# Design review: a nanobody against HypC

The target is HypC, a small hydrogenase expression/formation protein that helps [NiFe] hydrogenases mature. The binding site is a patch of beta strands and their connecting loops, together with a proline-rich stretch and a short helix near the C-terminus.

Target sequence: MCLGIPMLVRAVDDSHALCHGRGETRRISLALIEPPPPGSWVLVHLDTARAVLDPAEAAAIDAALDALEAAMTGTPLPDPADDPPPTLPPHLRERLQ

Starting nanobody (VHH): QWQLVESGGGLVQAGGSLRLSCTASGFIVSDFDTAWYRQTAGNEREWVAFITESGIILYAKSVKGRFTISRDNAKNTVYLQMNSLKPEDTAVYYCATFYEDEYGRDKTHWGQGTPVTVSS

Modelled complex:
Amino acid sequence: MCLGIPMLVRAVDDSHALCHGRGETRRISLALIEPPPPGSWVLVHLDTARAVLDPAEAAAIDAALDALEAAMTGTPLPDPADDPPPTLPPHLRERLQ
Amino acid sequence: QWQLVESGGGLVQAGGSLRLSCTASGFIVSDFDTAWYRQTAGNEREWVAFITESGIILYAKSVKGRFTISRDNAKNTVYLQMNSLKPEDTAVYYCATFYEDEYGRDKTHWGQGTPVTVSS
Repeated sequence: MCLGIPMLVRAVDDSHALCHGRGETRRISLALIEPPPPGSWVLVHLDTARAVLDPAEAAAIDAALDALEAAMTGTPLPDPADDPPPTLPPHLRERLQ
Repeated sequence: QWQLVESGGGLVQAGGSLRLSCTASGFIVSDFDTAWYRQTAGNEREWVAFITESGIILYAKSVKGRFTISRDNAKNTVYLQMNSLKPEDTAVYYCATFYEDEYGRDKTHWGQGTPVTVSS
């Protein structure tokens, strides 16, 4: 089990945030940290924010999680340098099969 | 192509109400997280209200209890009901939809904005 996953804070009230990471948006408790502003990255474990991350820390953790997932499924890691510029919204990509 | 079109803005006196609409075309709005933002001159856009694709809702502290976000899936539309309006609510209101591009990168699609002016 990973230490946690990085999630982007999109919305915050006094006690909870809506955070997005690794393809999902979840309600995250802010009981253990001062509520950060929207746009902050947080380390999430057990639906609780444990720490604020800078963007480089979040990217490094995401890359490590991608590598772990690839090793577990046998899927080669995507090379970030091979990513073309985005040209289609995700819903149109699904239609193209 | 994706479009988000805001409407319902205008001039209203303090204490009044407005209902903003954000109608999506080219995609199904309930498949994505959607939010309302607002922007005053010289400032960055600030988050106002959020509704996730699963229906979880959150409000900014400054509007909680006065504003209500909702979604009508049959009309492919997200609403912002604004009650008990204050001059501080004067802003251009934007609808935003959050999606992933074909490479899994998080992106935001913005509407054009609808101006709201609350007079004292």

All structures and binding effects here are computed, and none is a laboratory measurement. Residues are numbered sequentially along each chain, without an antibody numbering scheme.

In the starting model, binder W47 from the framework and F50, T52 and L58 from CDR2 cover target R10, A11, V12, D13, A17 and L18. In CDR1, D33 hydrogen-bonds to target T25. In CDR3, F98 rests on target R10 and D106 hydrogen-bonds to target H20. The target's C-terminal stretch meets binder R105 at D83, binder Y103 at P84, and binder W2 and Y99 at P89.

Every change is in the binder. Each mutant is built from and compared with the current lead, the best design up to that point.

## CDR2 and the target's strands

E53K reverses the charge of a CDR2 glutamate that has no stable contact with the target. With E53K, the binder is predicted to hold the target more firmly, and this mutant becomes the current lead. The lysine only grazes target G23, while the pose shifts and binder L58 leaves target D13. These contacts do not explain the gain.

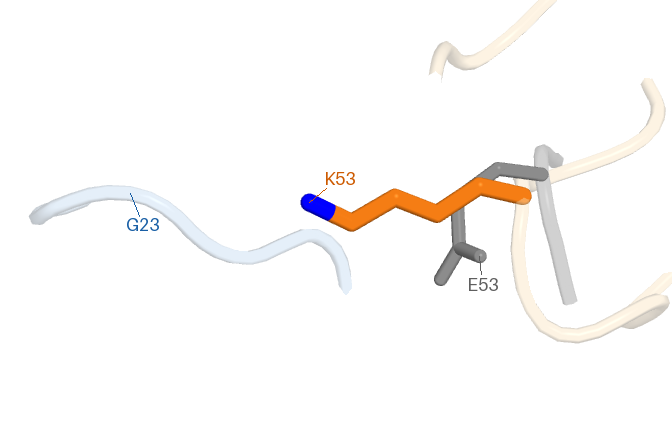
E53K beside target G23, with the old side chain in gray, the new one in orange and target residues in blue. Only one of the repeated predictions is pictured each time, with dashes for its possible hydrogen bonds; a bond that most other predictions lack is treated as absent in the text.

T52Y puts a large aromatic ring in place of a threonine that sits against target L18 and T25. Binding is expected to fall sharply relative to the current lead, so T52 stays. The mutant has no reliable modelled pose. A likely reason is that tyrosine does not fit the space the short threonine occupies.

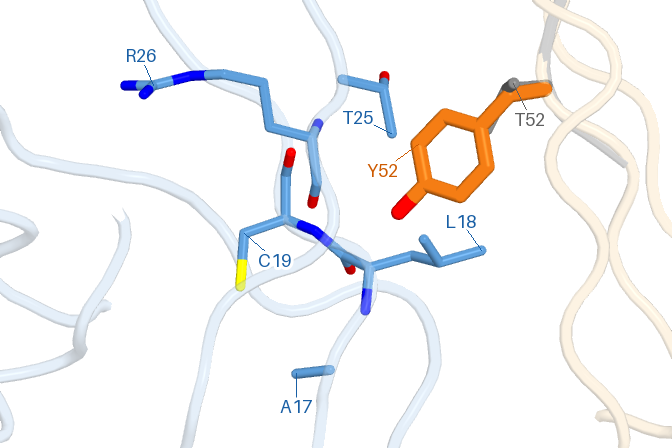
T52Y laid onto the earlier design's pose, with target A17, L18, C19, T25 and R26.

I57Q exchanges an isoleucine in light contact with target R27 for a polar, flexible glutamine. Applied to the current lead, it disfavors predicted binding and is dropped. The complex cannot be placed with confidence, so there are no new contacts to interpret. The beta-branched isoleucine may help hold this part of CDR2 in shape.

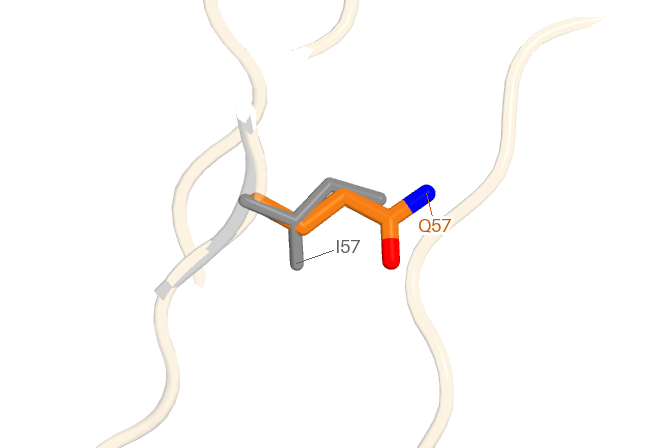
I57Q laid onto the earlier design's pose, with no target residue near enough to draw.

T52V replaces the hydroxyl of the threonine lying against target L18 and T25 with a methyl group. Swap it in and the nanobody ends up a stronger predicted binder, so T52V joins E53K in the current lead. The pose shifts, but valine touches the same residues. Taken with the tyrosine result, this suggests a snug, partly nonpolar spot that rewards added hydrophobicity at the same size.

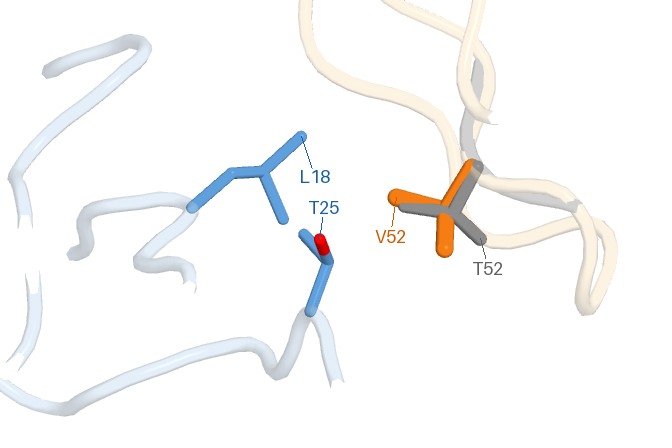
T52V with target L18 and T25, the old binder laid onto the new pose.

F50D trades a phenylalanine resting on target R10 and L18 for a small acid. Once it is in the sequence, computed affinity is about unchanged, and the lead keeps F50. The aspartate forms a salt bridge with target R10 and still meets L18. In the shifted pose, binder D33 gains contact with target R10 and binder L58 with target D13, but L58 loses target A11 and V12, and binder W47 also loses V12. The new charge pair plausibly offsets the lost nonpolar packing.

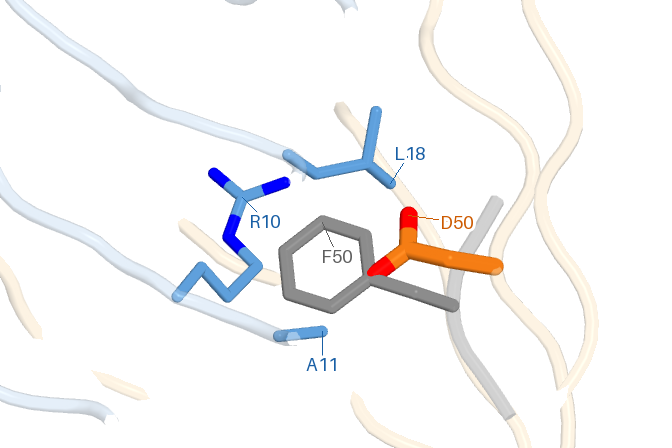
F50D with target R10, A11 and L18.

## CDR3 position 99 and CDR1 position 33

Y99F removes the hydroxyl from a CDR3 tyrosine that, in the current lead, has no persistent target contact. The change makes the nanobody a roughly equivalent binder in the prediction and is not kept. The pose moves, and phenylalanine likewise finds no lasting partner, which suggests that the hydroxyl contributes little.

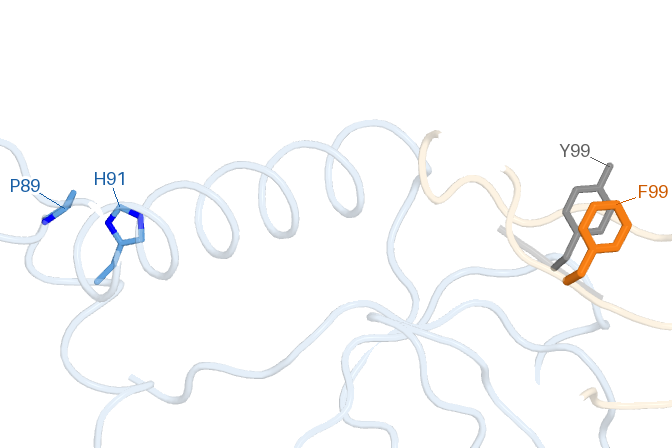
Y99F with target P89 and H91.

D33Y places a tyrosine where a CDR1 aspartate hydrogen-bonds to target T25 and lies against it. With D33Y, the modelled binder holds the target far less firmly, and D33 stays. No dependable pose emerges. Losing a short hydrogen-bond acceptor and adding a bulky ring could each be responsible, and this mutant cannot separate the two.

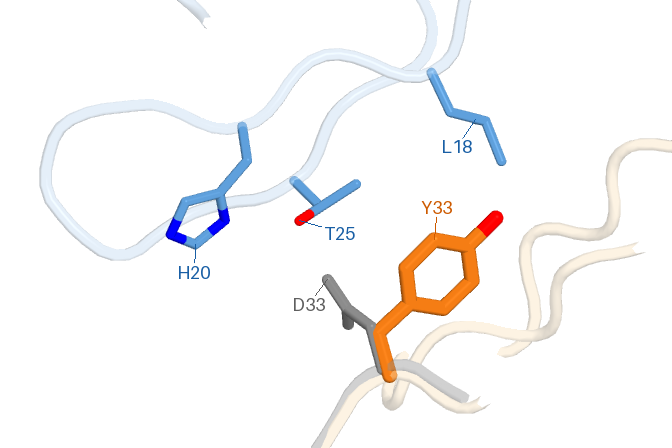
D33Y laid onto the earlier design's pose, with target L18, H20 and T25.

Y99T replaces the whole ring of Y99, still without a regular target partner, with a small polar side chain. Binding is expected to stay about level with the current lead, which keeps its tyrosine. Threonine makes no stable contact either, and the shifted pose loses a backbone hydrogen bond between binder I57 and target R27. Position 99 appears tolerant, probably because it contributes little to this interface.

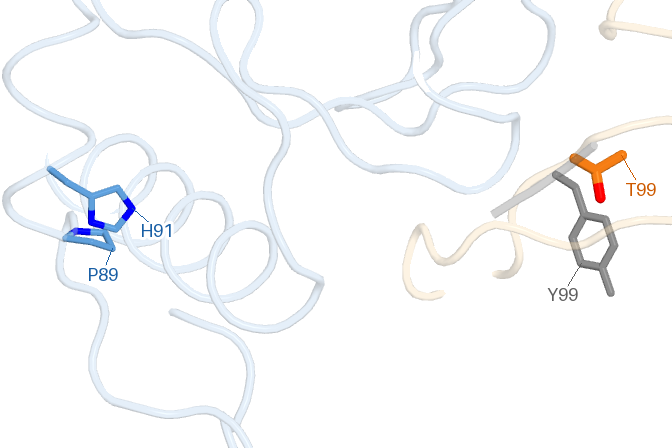
Y99T with target P89 and H91.

## The far end of CDR2

I56E introduces an acid in place of an isoleucine that brushes target L18 and R27. Applied to the current lead, it is predicted to disfavor binding and is set aside. The pose shifts, and the glutamate only skims target L18, R26 and R27. A charge beside the target's leucine may give up favorable contact with water for too little return.

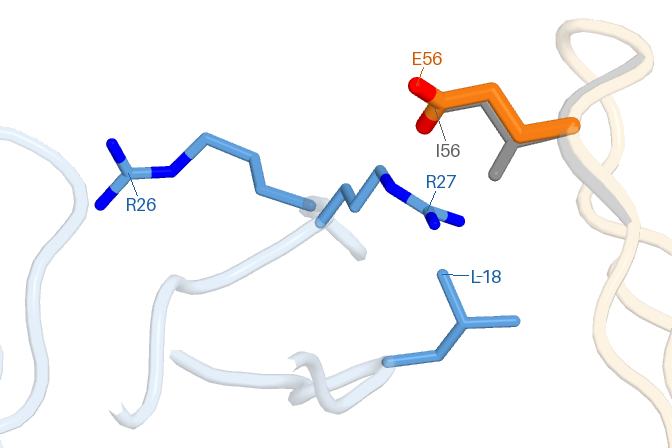
I56E with target L18, R26 and R27, the old binder laid onto the new pose.

L58M substitutes a longer, unbranched side chain for a leucine that covers target A11, V12 and L18. Swap in L58M and the nanobody comes out a stronger binder in the model, so the change is carried forward with E53K and T52V. In an adjusted pose, methionine lies across target A11, H16, A17 and L18. Its flexibility probably lets it follow the strand surface more closely while remaining hydrophobic.

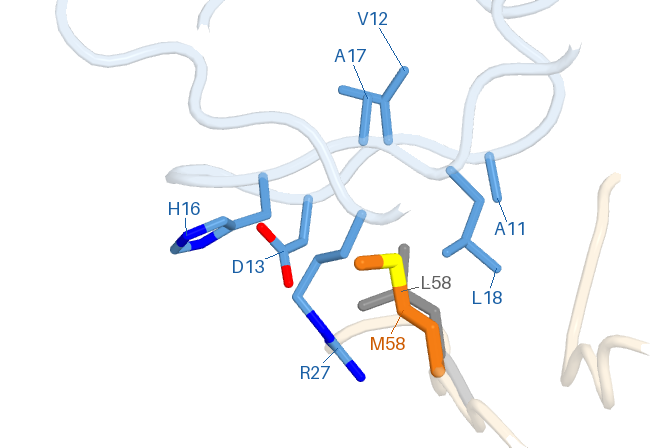
L58M with target A11, V12, D13, H16, A17, L18 and R27.

I56E now comes on the lead containing M58, where the isoleucine again lightly touches target L18 and R27. Once it is in the sequence, predicted affinity is lower, and I56 remains. This time the glutamate lies against target R27 and forms a salt bridge with it. As the pose moves, binder W47 gains target P38, but binder D33 loses a salt bridge to target R10 and binder E100 loses a hydrogen bond to target H20. Glutamate fares worse with or without its own salt bridge, which suggests that isoleucine better supports the overall fit.

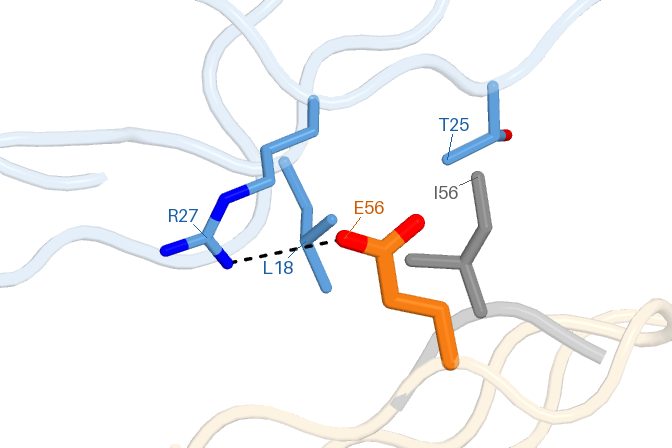
I56E with target L18, T25 and R27.

## The CDR3 loop and the edge of CDR1

E102P puts a backbone-restricting proline at a CDR3 glutamate with no lasting target contact. Relative to the current lead, it gives an about equivalent predicted binder and is not adopted. The pose shifts, but the proline makes no stable contact either. The loop seems to accept both the restriction and the loss of charge.

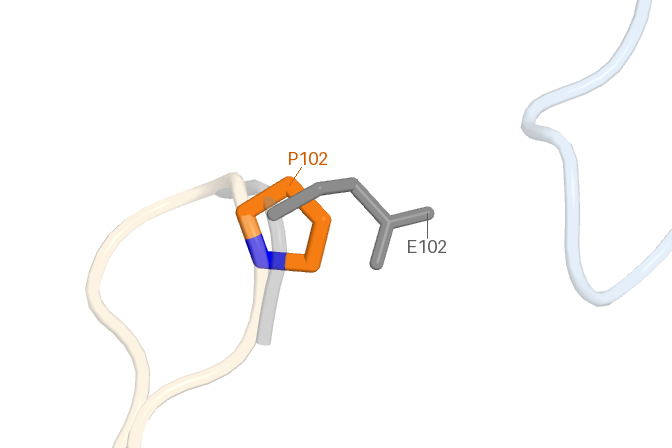
E102P, the old binder laid onto the new pose, with no target residue near enough to draw.

D106P removes an aspartate that forms a salt bridge with target R10 and a hydrogen bond with target H20. With D106P, the binder is predicted to hold the target about as firmly, and the lead is unchanged. Proline settles against target L8, while binder D33 loses its own salt bridge to target R10. The nonpolar contact may compensate for the lost polar ones, which are often worth little when exposed to water.

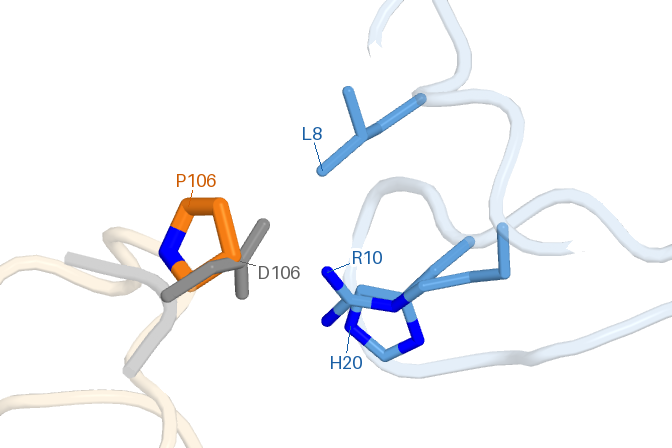
D106P with target L8, R10 and H20.

D31N+E102P removes two acids, one in CDR1 and one in CDR3, neither in regular contact with the target. Binding is expected to stay roughly level with the current lead, and neither change is retained. Binder N31 finds no partner, P102 grazes target R93, and the shifted pose brings binder Y103 onto target P84. These peripheral contacts appear to add little.

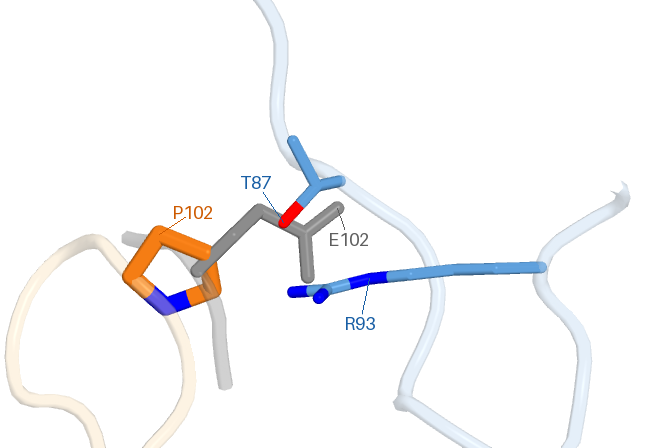
The E102P change of D31N+E102P with target T87 and R93, the old binder laid onto the new pose.

## CDR2 beside target R27 and R10

I57Q returns on a lead in which the isoleucine makes a backbone hydrogen bond to target R27. Applied here, it disfavors computed binding, so I57 stays. Glutamine has no stable target contact, although binder D33 gains packing against target T25. The missing hydrogen bond is unlikely to be the whole reason, since Y99T loses it at no clear cost. Both I57Q results fit a role for isoleucine in shaping CDR2.

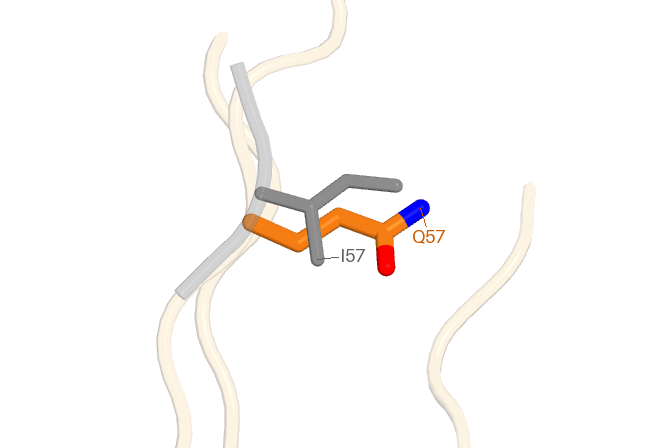
I57Q, with no target residue near enough to draw.

F50Y adds a hydroxyl to the ring that now sits on target R10, A11 and L18. Swap it in and the nanobody ends up a weaker predicted binder, so the lead keeps F50. Tyrosine hydrogen-bonds to target R10 and still lies against R10 and L18, but the pose shifts and contact with A11 is lost. Because the smaller aspartate is tolerated on an earlier lead, the extra length is a likelier problem than polarity alone.

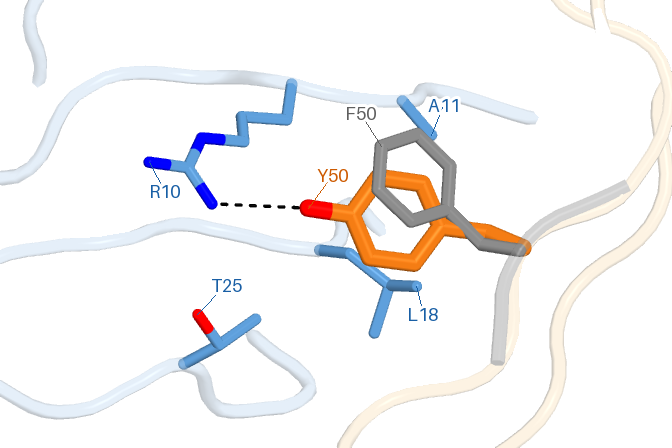
F50Y with target R10, A11, L18 and T25.

## CDR3 around target H20 and L8

E100D+D106P shortens a glutamate that hydrogen-bonds to target H20 and replaces the aspartate that engages target R10 and H20. Once both changes are in the sequence, predicted affinity is higher, and this mutant becomes the current lead. In the shifted pose, binder D100 both hydrogen-bonds to target H20 and packs against it, while binder P106 meets target L8 and W41. Binder D33 gains packing on target T25 and loses its salt bridge to target R10.

D106P alone is about neutral on the same lead, so the gain comes either from E100D or from the two changes together. E100D is not tested alone. One possibility is that the shorter acid draws the loop closer and helps seat the proline.

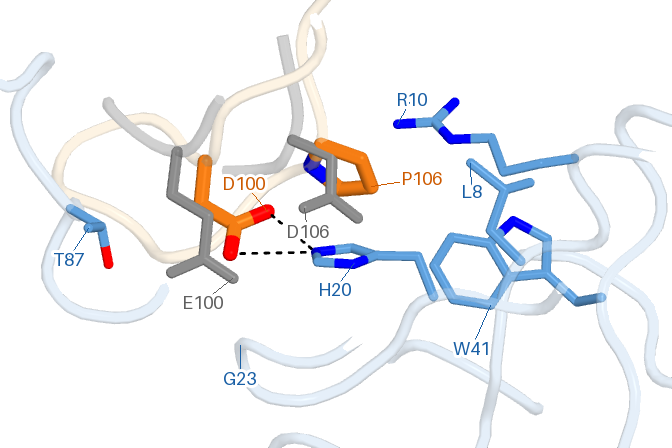
E100D+D106P with target L8, R10, H20, G23, W41 and T87, the old binder laid onto the new pose.

P106Q replaces the proline on target L8 and W41 with a flexible amide side chain. Relative to the current lead, it makes an about equivalent binder in the prediction, and P106 stays. The pose shifts, and glutamine rests against target L8 and H20 while hydrogen-bonding to target R10 and the H20 backbone. These polar interactions seem to balance the lost W41 contact, so position 106 appears to have several comparable ways to engage.

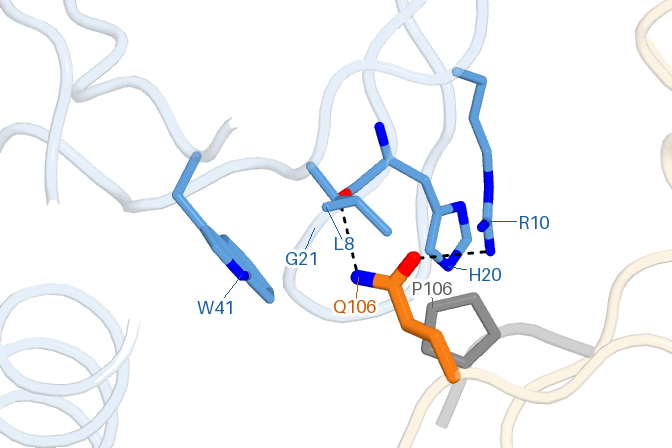
P106Q with target L8, R10, H20, G21 and W41.

## The assembled interface

The best design overall is T52V+E53K+L58M+E100D+D106P. It is predicted to bind far better than the starting nanobody, and its interface is modelled with confidence.

Final sequence: QWQLVESGGGLVQAGGSLRLSCTASGFIVSDFDTAWYRQTAGNEREWVAFIVKSGIIMYAKSVKGRFTISRDNAKNTVYLQMNSLKPEDTAVYYCATFYDDEYGRPKTHWGQGTPVTVSS

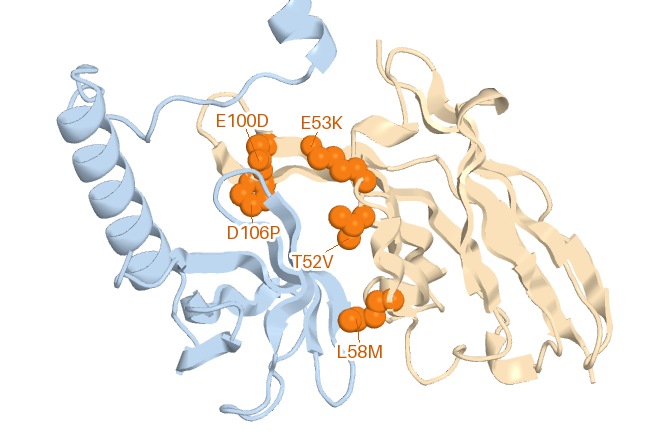
The whole final complex, with the target in pale blue, the binder in pale orange and the side chains that differ from the start as orange spheres.

In this model, binder W47, F50, V52 and M58 cover the strand face, with the last three converging on target L18. Binder D33 and D100 hydrogen-bond to target T25 and H20 respectively, binder F98 lies on target R10, and binder P106 covers target L8 and W41. Framework K61 forms a salt bridge with target D14. Along the target's C-terminal stretch, binder Y103 meets P84 and P85, binder E102 meets L88, binder Y99 meets P89, and binder W2 meets H91.

## What HypC wants from a binder

The predictions favor a closely fitted, mostly nonpolar CDR2 around target L18. That means a compact valine at binder position 52, a flexible methionine at 58, and isoleucines left in place at 56 and 57. Position 50 accepts phenylalanine or an aspartate paired with target R10. Lysine is favored over glutamate at 53, for reasons the contacts leave open.

Beside that patch, the predictions favor short acids at binder positions 33 and 100, facing target T25 and H20, although the gain with D100 is seen only when it arrives with P106. Binder position 106 can use either polar or nonpolar contacts, and positions 31, 99 and 102 respond little to the changes tried.

The predictions argue against tyrosine at binder positions 33 and 52 most strongly, and also against tyrosine at 50, glutamate at 56 and glutamine at 57. An added hydrogen bond or salt bridge to one of the target's arginines is not enough to improve predicted binding in these mutants, so each such contact should be weighed against the packing and pose it disturbs.